# Designing an antibody Fv against a DUF7684 protein

A tryptophan on a β-strand, with acidic residues nearby, marks this site on a DUF7684 domain-containing protein from Pseudomonadota.

Target: MNYIQVKEQEALPSIEHLYPFKCLVIISENVSQVRQDEISMWLVKSGCVVMCAWGISCSSWDDSVDYACIEMFNYNQPPPERFVLTTWHENESLDEAMFFLKHLISHPEHNLENIILLHISSKNQSKEIIAKFENA

Starting Fv: VH: EVQLVQSGAEVKKPGESLKISCKGSGYIFTRYWIGWVRQMPGEGLEWLGIIYPSDSDTKYSPSFQGQVTISVDKSINTAYLHWSSLKASDTAMYFCARRGSGSFSALSYRYALDPWGQGTLVTVSS VL: EIQMTQSPSTLSASVGDRVTITCRASQSRITSIAWYQQKPGKAPKLLIYKAFLLESGVPSRFSASGSGTEFTLTISGLQPDDFATYYCQQSKDSSIAFGQGTKVEIK

Co-folded model of the target and the binder:
């Protein structure tokens, strides 16, 4: 399990070595649409195959990742191993979203062990978020 | 099995009130949206609105805002569509349908409607 | 708010034909398109969800594709059971929009 904090302006780290992985995007703050699209394309290109979104405007992050996947494959059906399953958790607590990512969702083509907790925030809350996830 | 069962057909006069029902079974009712869809005779499908039973969060189509009320009684797994004063132009088939919450299923159907109720025919005539 | 423009409104075809139904969205960046089949007096039946995925039990002769704001449903090798009305559906921000429908009739 990996905690990654991302804010409006910074280089996105190389995470391709974690392919295939599942990701919980925790949106504590808004970023620009351009940045949101950049992060979404970075996730898809890096090998994300499951993305669950929770927080501020989480349905729009679900849309951004879906759009990135569709564009990456030129509006054609992606290879089954690269198809990104997406969810959003707008009427749920963070605990419920974490439980869903950890225990309930799976990918038909992968046995997923690599997990990213992607926190969209100007503040680092790794201690609290990691502890919450470990208890989920 | 997952089912939505709607109340029976209604014949009403203009100005009367009406409440039709949609009962869900075979799944956790509070974890999915319920949407209502109208189909006027010989016409296509029109969305009326959706409700999330857990907290009664309700969204209406702009075309139907203020014309109908969507509600839920989660203790009996039932959603309702309610008119305070029917018009002849309300004559239609009304469907309820379950919409994914974006999370609570094996795969997200977040914009898809499945299953559908069998429909309730409402006829409003003088 | 999102509007879906579906074409054609009526399509005449024979058993074995390949038929294509098109929906065009009023906005770009559309990611969730569903397709439904409806027979007279019945509720719609889900065929395709999330743009490409076949619902369980739907024959593989049904497929879907998209390009920008334009999405298609294709039936390869039309069967007698396929004569029905088809609807596309898209939503955004907890709203839902249906296309006008395409009636597929026997020639």
């Amino acid at each position: 399990m990996n905690y990654i904090q991302v804010k409006e302006q910074e280089a996105l780290p190389s995470i391709e070595h974690l392919y295939p992985f599942k990701c919980l995007v925790i949106i504590s703050e808004n970023v620009s649409q351009v940045r949101q699209d950049e992060i979404s394309m970075w996730l898809v290109k890096s090998g994300c195959v499951v993305m669950c979104a929770w927080g501020i405007s989480c349905s729009s992050w679900d849309d951004s990742v879906d759009y990135a996947c569709i564009e990456m494959f030129n509006y054609n059906q992606p290879p089954p191993e690269r198809f990104v399953l997406t969810t959003w958790h707008e009427n749920e607590s963070l605990d419920e979203a974490m439980f869903f990512l950890k225990h309930l969702i799976s990918h038909p083509e992968h046995n997923l062990e690599n997990i990213i907790l992607l926190h969209i925030s100007s503040k680092n809350q790794s201690k609290e978020i990691i502890a919450k996830f470990e208890n989920a | 099995e997952v089912q939505l069962v709607q109340s029976g057909a209604e014949v009403k006069k203009p100005g009367e009130s009406l409440k039709i029902s949609c009962k869900g079974s075979g799944y956790i009712f509070t974890r999915y949206w319920i949407g209502w869809v109208r189909q006027m005779p010989g016409e296509g499908l029109e969305w009326l609105g959706i409700i999330y039973p857990s907290d009664s969060d309700t969204k209406y189509s702009p075309s139907f805002q203020g014309q109908v009320t969507i509600s839920v009684d989660k203790s009996i797994n039932t959603a309702y569509l309610h008119w305070s004063s029917l018009k002849a132009s309300d004559t239609a088939m009304y469907f309820c349908a379950r919409r994914g919450s974006g999370s609570f299923s094996a795969l997200s159907y977040r914009y898809a409607l499945d299953p559908w109720g069998q429909g309730t025919l409402v006829t409003v005539s003088s | 708010e999102i509007q879906m423009t579906q074409s054609p409104s009526t399509l005449s075809a024979s058993v074995g034909d390949r038929v294509t139904i098109t929906c065009r969205a009023s906005q770009s960046r559309i990611t969730s398109i569903a397709w439904y089949q409806q027979k007279p007096g019945k509720a719609p039946k889900l065929l395709i969800y999330k743009a490409f995925l076949l619902e369980s039990g739907v024959p593989s002769r049904f497929s879907a594709s998209g390009s920008g704001t334009e999405f298609t449903l294709t039936i390869s090798g039309l069967q007698p059971d396929d004569f029905a009305t088809y609807y596309c559906q898209q939503s955004k921000d907890s709203s839902i929009a249906f296309g006008q429908g395409t009636k597929v009739e026997i020639k």

None of these binders has been made or tested; all structures and binding effects are predicted. Binder residues are marked VH or VL and numbered sequentially along each chain; unmarked residues are the target's. Each mutant is built from, and compared with, the best design so far: the parent sequence.

## CDR-H3 and the acidic helix

VH Tyr111 hydrogen-bonds to Asp63 and rests against Trp88, VL Arg29 pairs with Asp37 and touches Tyr67, and VH Asp57 lacks steady contacts. Does VH Asp57Ile/Tyr111His with VL Arg29Glu disrupt association with the target?

Prediction: Yes, association is disrupted. No reliable pose emerges. Glutamate facing Asp37 may be repelled, though the mutations cannot be judged separately.

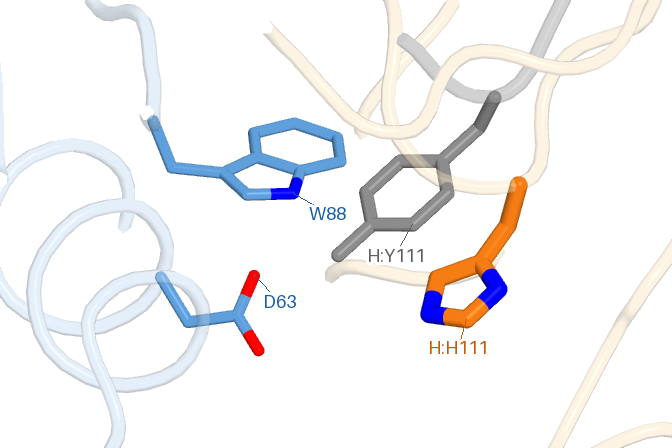
VH Tyr111His beside Asp63 and Trp88, with the old side chain gray, the new orange and target residues blue. Each close-up shows one of several predicted models, with close polar atoms joined by dashes; the discussion ignores those that don't recur across predictions.

Given those same contacts, and no steady partner for VH Tyr109, would you expect VH Tyr109Ile/Tyr111Arg with VL Arg29Lys to help engagement?

Prediction: Yes, it should help greatly, and this becomes the parent sequence. VH Arg111 keeps the Trp88 contact, forms salt bridges with Asp62 and Asp63, and hydrogen-bonds to the Ser59 backbone. VL Lys29 retains Asp37 and Tyr67, while VH Ile109 stays unengaged. Elsewhere, VH Arg99 gains Glu90 and VH Phe104 leaves Glu92. A long cation plausibly suits the acidic patch, although its effect is not isolated.

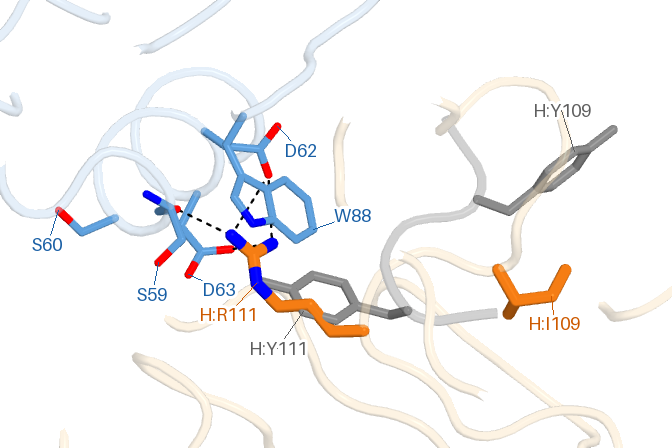
VH Tyr109Ile/Tyr111Arg with Ser59, Asp62, Asp63 and Trp88.

## Around the Trp88 strand

VH Gly102 shares a backbone hydrogen bond with Trp88, VH Ser101 grazes Trp88 and Glu90, and VL Leu53 has no steady partner. Is VH Ser101Val/Gly102Asp with VL Leu53Ile an upgrade?

Prediction: No, it's a steep downgrade, without a dependable pose. Glycine may permit a backbone shape that pairs with the strand, and aspartate adds negative charge near an acidic surface.

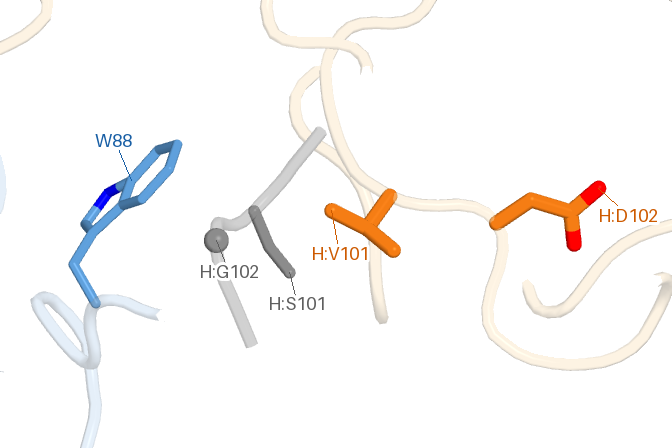
VH Ser101Val/Gly102Asp near Trp88, overlaid on the parent pose.

VH Tyr52 lies against Asn91, and VH Gly100 brushes Trp88. If we make VH Tyr52Phe/Gly100Arg, do we lose affinity?

Prediction: Yes, modelled affinity falls sharply, and the binder's placement becomes uncertain. Arginine may crowd the loop, or the missing tyrosine hydroxyl may matter.

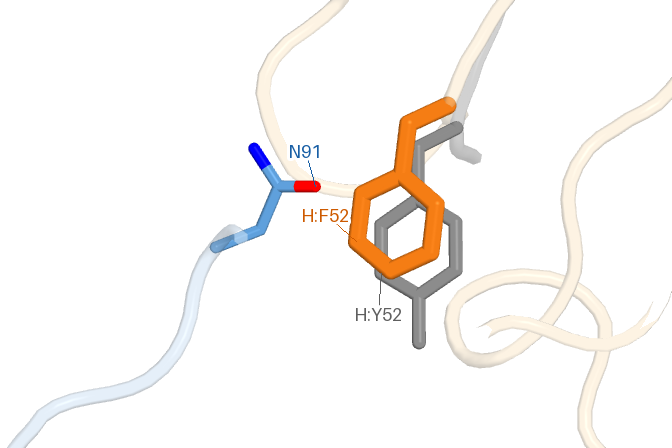
VH Tyr52Phe beside Asn91.

VH Trp33 lightly touches Glu90 and Asn91, VH Ser101 skims Trp88 and Glu90, and VL Leu53 remains unengaged. Does VH Trp33Phe/Ser101Gly with VL Leu53Ser disrupt association?

Prediction: Yes, association is severely disrupted. No convincing complex forms. Such slight contacts hardly explain the loss, though another glycine might loosen CDR-H3.

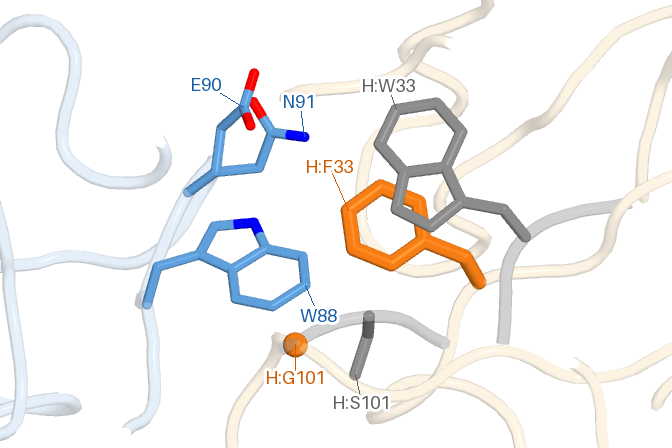
VH Trp33Phe/Ser101Gly with Trp88, Glu90 and Asn91.

VH Trp33 and VH Ser101 make those same light contacts, while VH Arg111 holds Ser59, Asp62, Asp63 and Trp88. Would you expect VH Trp33Tyr/Ser101Pro/Arg111His to help engagement?

Prediction: No, it should hinder engagement badly, leaving the pose unresolved. Histidine, shorter and mostly neutral, probably cannot replace arginine's salt bridges, and proline may distort the loop.

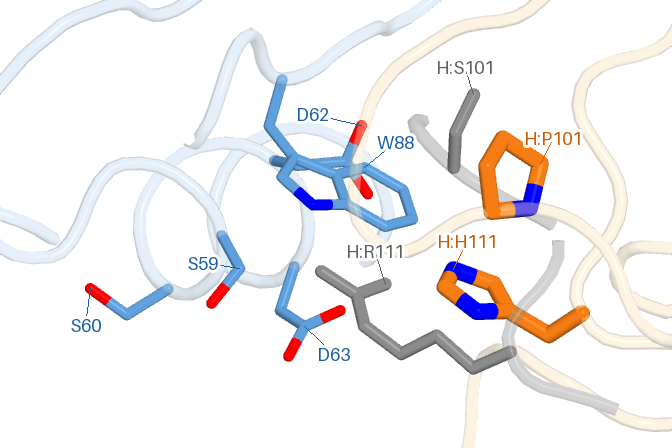
VH Ser101Pro/Arg111His with Ser59, Asp62, Asp63 and Trp88.

VH Arg110 and VH Arg111 both pair with Asp62 and Asp66 or Asp63, respectively; the former also hydrogen-bonds to Thr86, and VH Tyr52 meets Asn91. Is VH Tyr52Thr/Arg110Ile/Arg111Asp an upgrade?

Prediction: No, it's a major downgrade, with no trustworthy pose. Removing positive charges and facing aspartates with another aspartate likely turns attraction into repulsion.

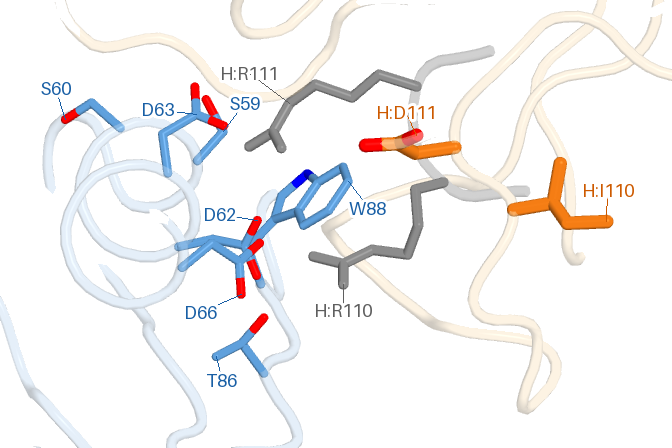
VH Arg110Ile/Arg111Asp overlaid on the parent pose, with Asp62, Asp63, Asp66, Thr86 and Trp88.

VH Ser103 hydrogen-bonds to Glu92 and the Trp88 backbone and touches His89. VL Thr31 hydrogen-bonds to Asp63 and lies against Asp66 and Tyr67; VL Leu53 lacks a steady partner. If we make VH Ser103His with VL Thr31Ser/Leu53Tyr, do we lose affinity?

Prediction: No, we expect to gain it, and all three mutations carry forward. VH His103 keeps serine's partners and adds Thr87 and Phe100. VL Ser31 bonds to the Asp63 backbone, VL Tyr53 reaches Gln77, and VH Lys59 pairs with Glu90. The added rings may cover previously unused surface.

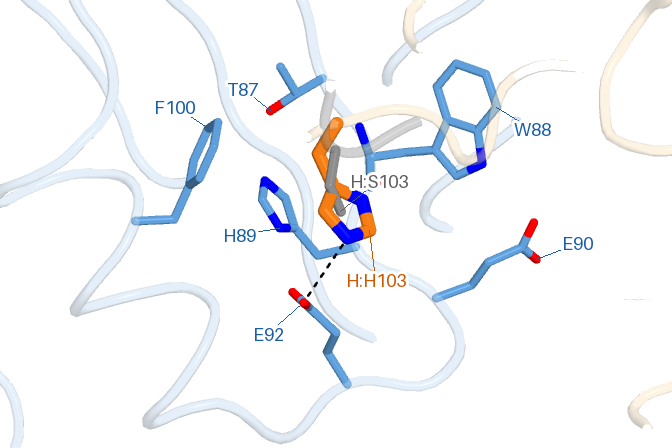
VH Ser103His among Thr87, Trp88, His89, Glu92 and Phe100.

## The VL loops

VL Ser91 makes no lasting target contact. Does VL Ser91Glu disrupt association?

Prediction: No, association is essentially unaffected, and the parent sequence stays. The glutamate also finds no partner, which may explain the tolerance. Elsewhere, VL gains packing against Asp66 and Phe83 while VH Arg99 loses Glu90.

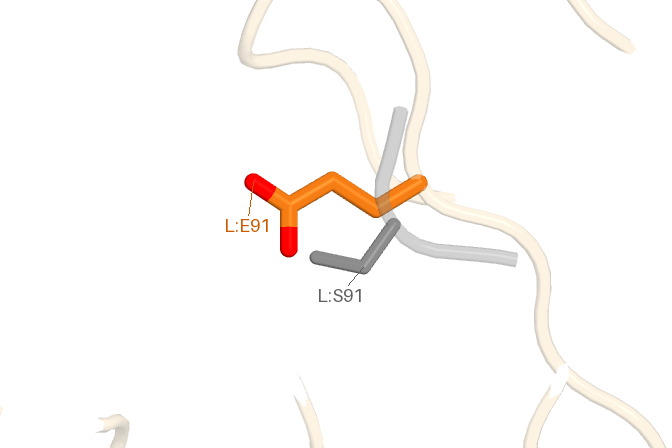
VL Ser91Glu, with no target residue near enough to draw.

VL Lys29 forms a salt bridge with Asp37 and leans on Tyr67. Would you expect VL Lys29Val to help engagement?

Prediction: No, it should strongly hinder engagement. This mutation alone leaves no reliable pose. Valine presumably lacks the reach and charge that let lysine or arginine meet Asp37.

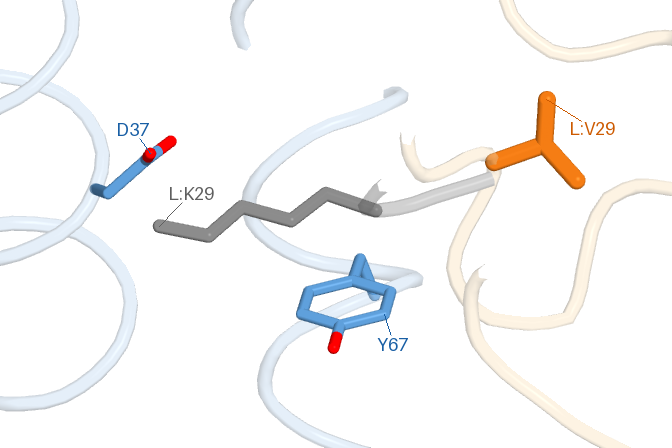
VL Lys29Val overlaid on the parent pose, beside Asp37 and Tyr67.

## The Glu90–Asn91 loop

VH Tyr52 contacts Asn91, VH Arg99 pairs with Glu90, and VL Asp93 touches Ser60 near the like-charged Asp63. Is VH Tyr52Ala/Arg99Pro with VL Asp93Trp an upgrade?

Prediction: No, it's a large downgrade, and the binder cannot be placed reliably. Lost aromatic packing, a lost charge pair or proline's rigidity may outweigh any relief from repulsion.

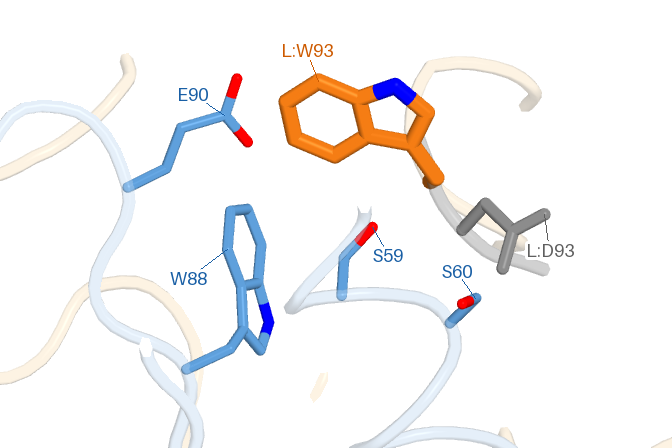
VL Asp93Trp with Ser59, Ser60, Trp88 and Glu90.

If we make VH Tyr52Arg/Arg99His, replacing those same partners of Asn91 and Glu90, do we lose affinity?

Prediction: Yes, computed affinity falls steeply, and no clear pose remains. The relocated arginine apparently cannot make up for the original ring and salt bridge.

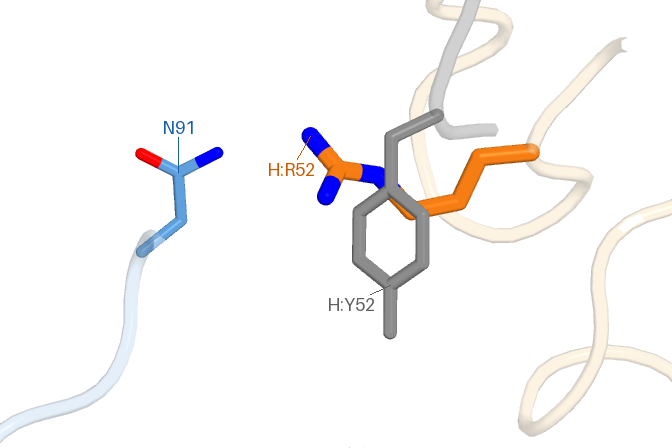
VH Tyr52Arg beside Asn91.

VH Trp33 now rests on Glu90, VL Ser94 grazes Ser59 and Glu90, and VL Ala51 lacks steady contacts. Does VH Trp33Tyr with VL Ala51Val/Ser94Asn disrupt association?

Prediction: No, association is promoted, giving a new parent sequence. VH Tyr33 and VL Asn94 hydrogen-bond to Glu90, which loses its salt bridges to VH Lys59 and VH Arg99. VL Val51 brushes Ile70 and Tyr75 as VL Phe52 leaves Ile70. Neutral donors may serve Glu90 well, so the earlier loss involving VH Trp33Tyr probably reflects its companion mutations.

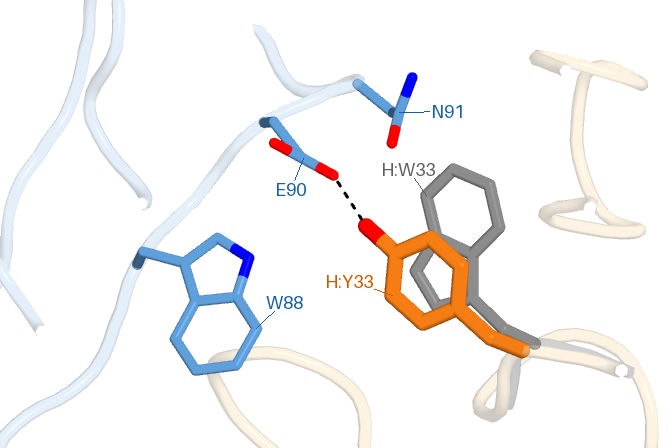
VH Trp33Tyr with Trp88, Glu90 and Asn91.

## Along Asp63, Asp66 and Tyr67

VL Ile30 only skims Tyr67. Would you expect VL Ile30Phe to help engagement?

Prediction: No, it should hinder engagement. The ring merely grazes Asp63 and Tyr67, while VL Ser32 and VL Asp93 gain hydrogen bonds. These contacts do not explain the loss.

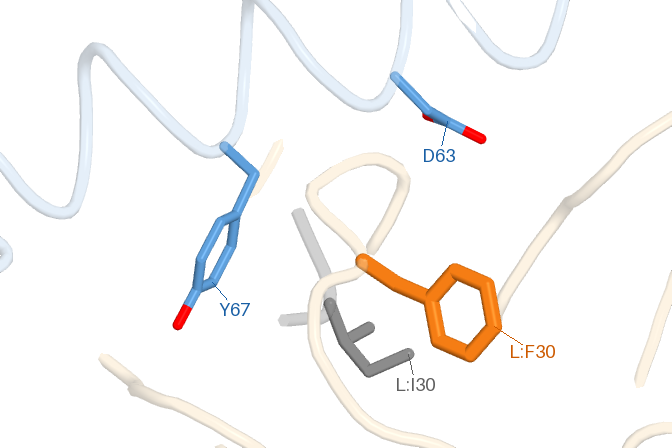
VL Ile30Phe near Asp63 and Tyr67.

In this parent sequence, VH Arg110 no longer holds a steady target contact. Is VH Arg110Lys an upgrade?

Prediction: Yes, it's an upgrade, and it is kept. Lysine has no steady partner here either, although VL Phe52 regains Ile70. The cause is unclear.

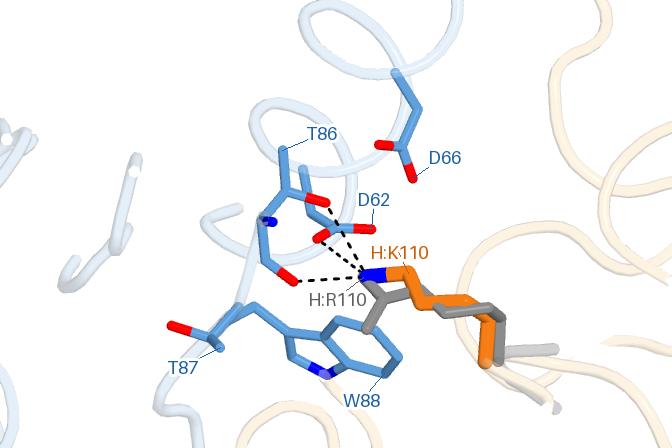
VH Arg110Lys with Asp62, Asp66 and Thr86.

VL Ser31 hydrogen-bonds to the Asp63 backbone and touches Asp66 and Tyr67; VH Ser105 is unengaged. If we make VH Ser105Glu with VL Ser31Pro, do we lose affinity?

Prediction: No, predicted affinity rises, and both mutations are kept. VL Pro31 gives up the hydrogen bond and nestles against Asp63, Asp66 and Tyr67, while VH Glu105 finds no partner. VL Asp93 bonds to Ser59 and no longer sits close to Asp63; VL Asn94 loses its Glu90 bond. Proline may hold CDR-L1 in a suitable shape, though its effect is not isolated.

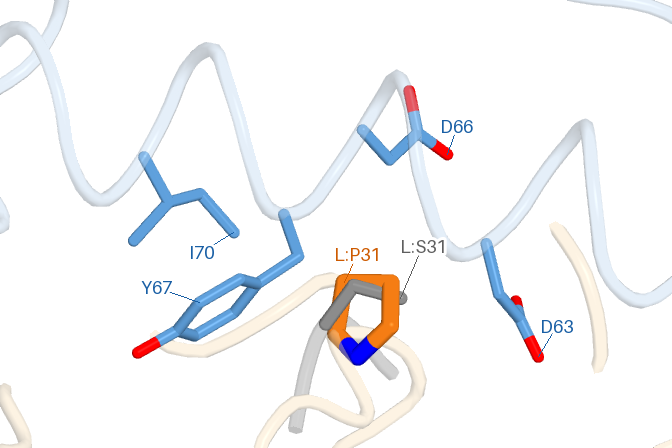
VL Ser31Pro with Asp63, Asp66, Tyr67 and Ile70.

## The whole interface

That mutant is the best overall, with a confidently modelled interface and far better predicted binding than the starting Fv.

Final Fv: VH: EVQLVQSGAEVKKPGESLKISCKGSGYIFTRYYIGWVRQMPGEGLEWLGIIYPSDSDTKYSPSFQGQVTISVDKSINTAYLHWSSLKASDTAMYFCARRGSGHFEALSIKRALDPWGQGTLVTVSS VL: EIQMTQSPSTLSASVGDRVTITCRASQSKIPSIAWYQQKPGKAPKLLIYKVFYLESGVPSRFSASGSGTEFTLTISGLQPDDFATYYCQQSKDNSIAFGQGTKVEIK

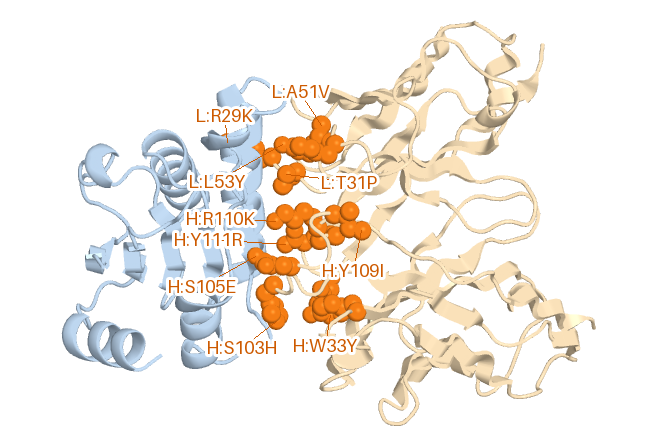
The final complex, with the target pale blue, the binder pale orange and side chains changed from the start as orange spheres.

The predictions favor long cations facing the target's aspartates: VL Lys29 at Asp37, VH Arg111 at Asp63 and against Trp88, and VH Lys110, which pairs with Asp62 and Asp66 in the final model. They also favor VH Gly102 pairing with the Trp88 backbone, and polar rings along the adjoining loop: VH His103 at His89 and Glu92, VH Tyr33 at Glu90, and VH Tyr52 at Asn91. Compact VL Pro31 fits against Tyr67, while aromatic VL Phe52 and VL Tyr53 cover the patch around Ile70, Tyr75, Gln77 and Phe83.

The models disfavor valine at VL 29 and phenylalanine at VL 30. Less certainly, since these mutations come in combinations, they argue against facing aspartates with acids, replacing VH Tyr52, or altering VH 99–102.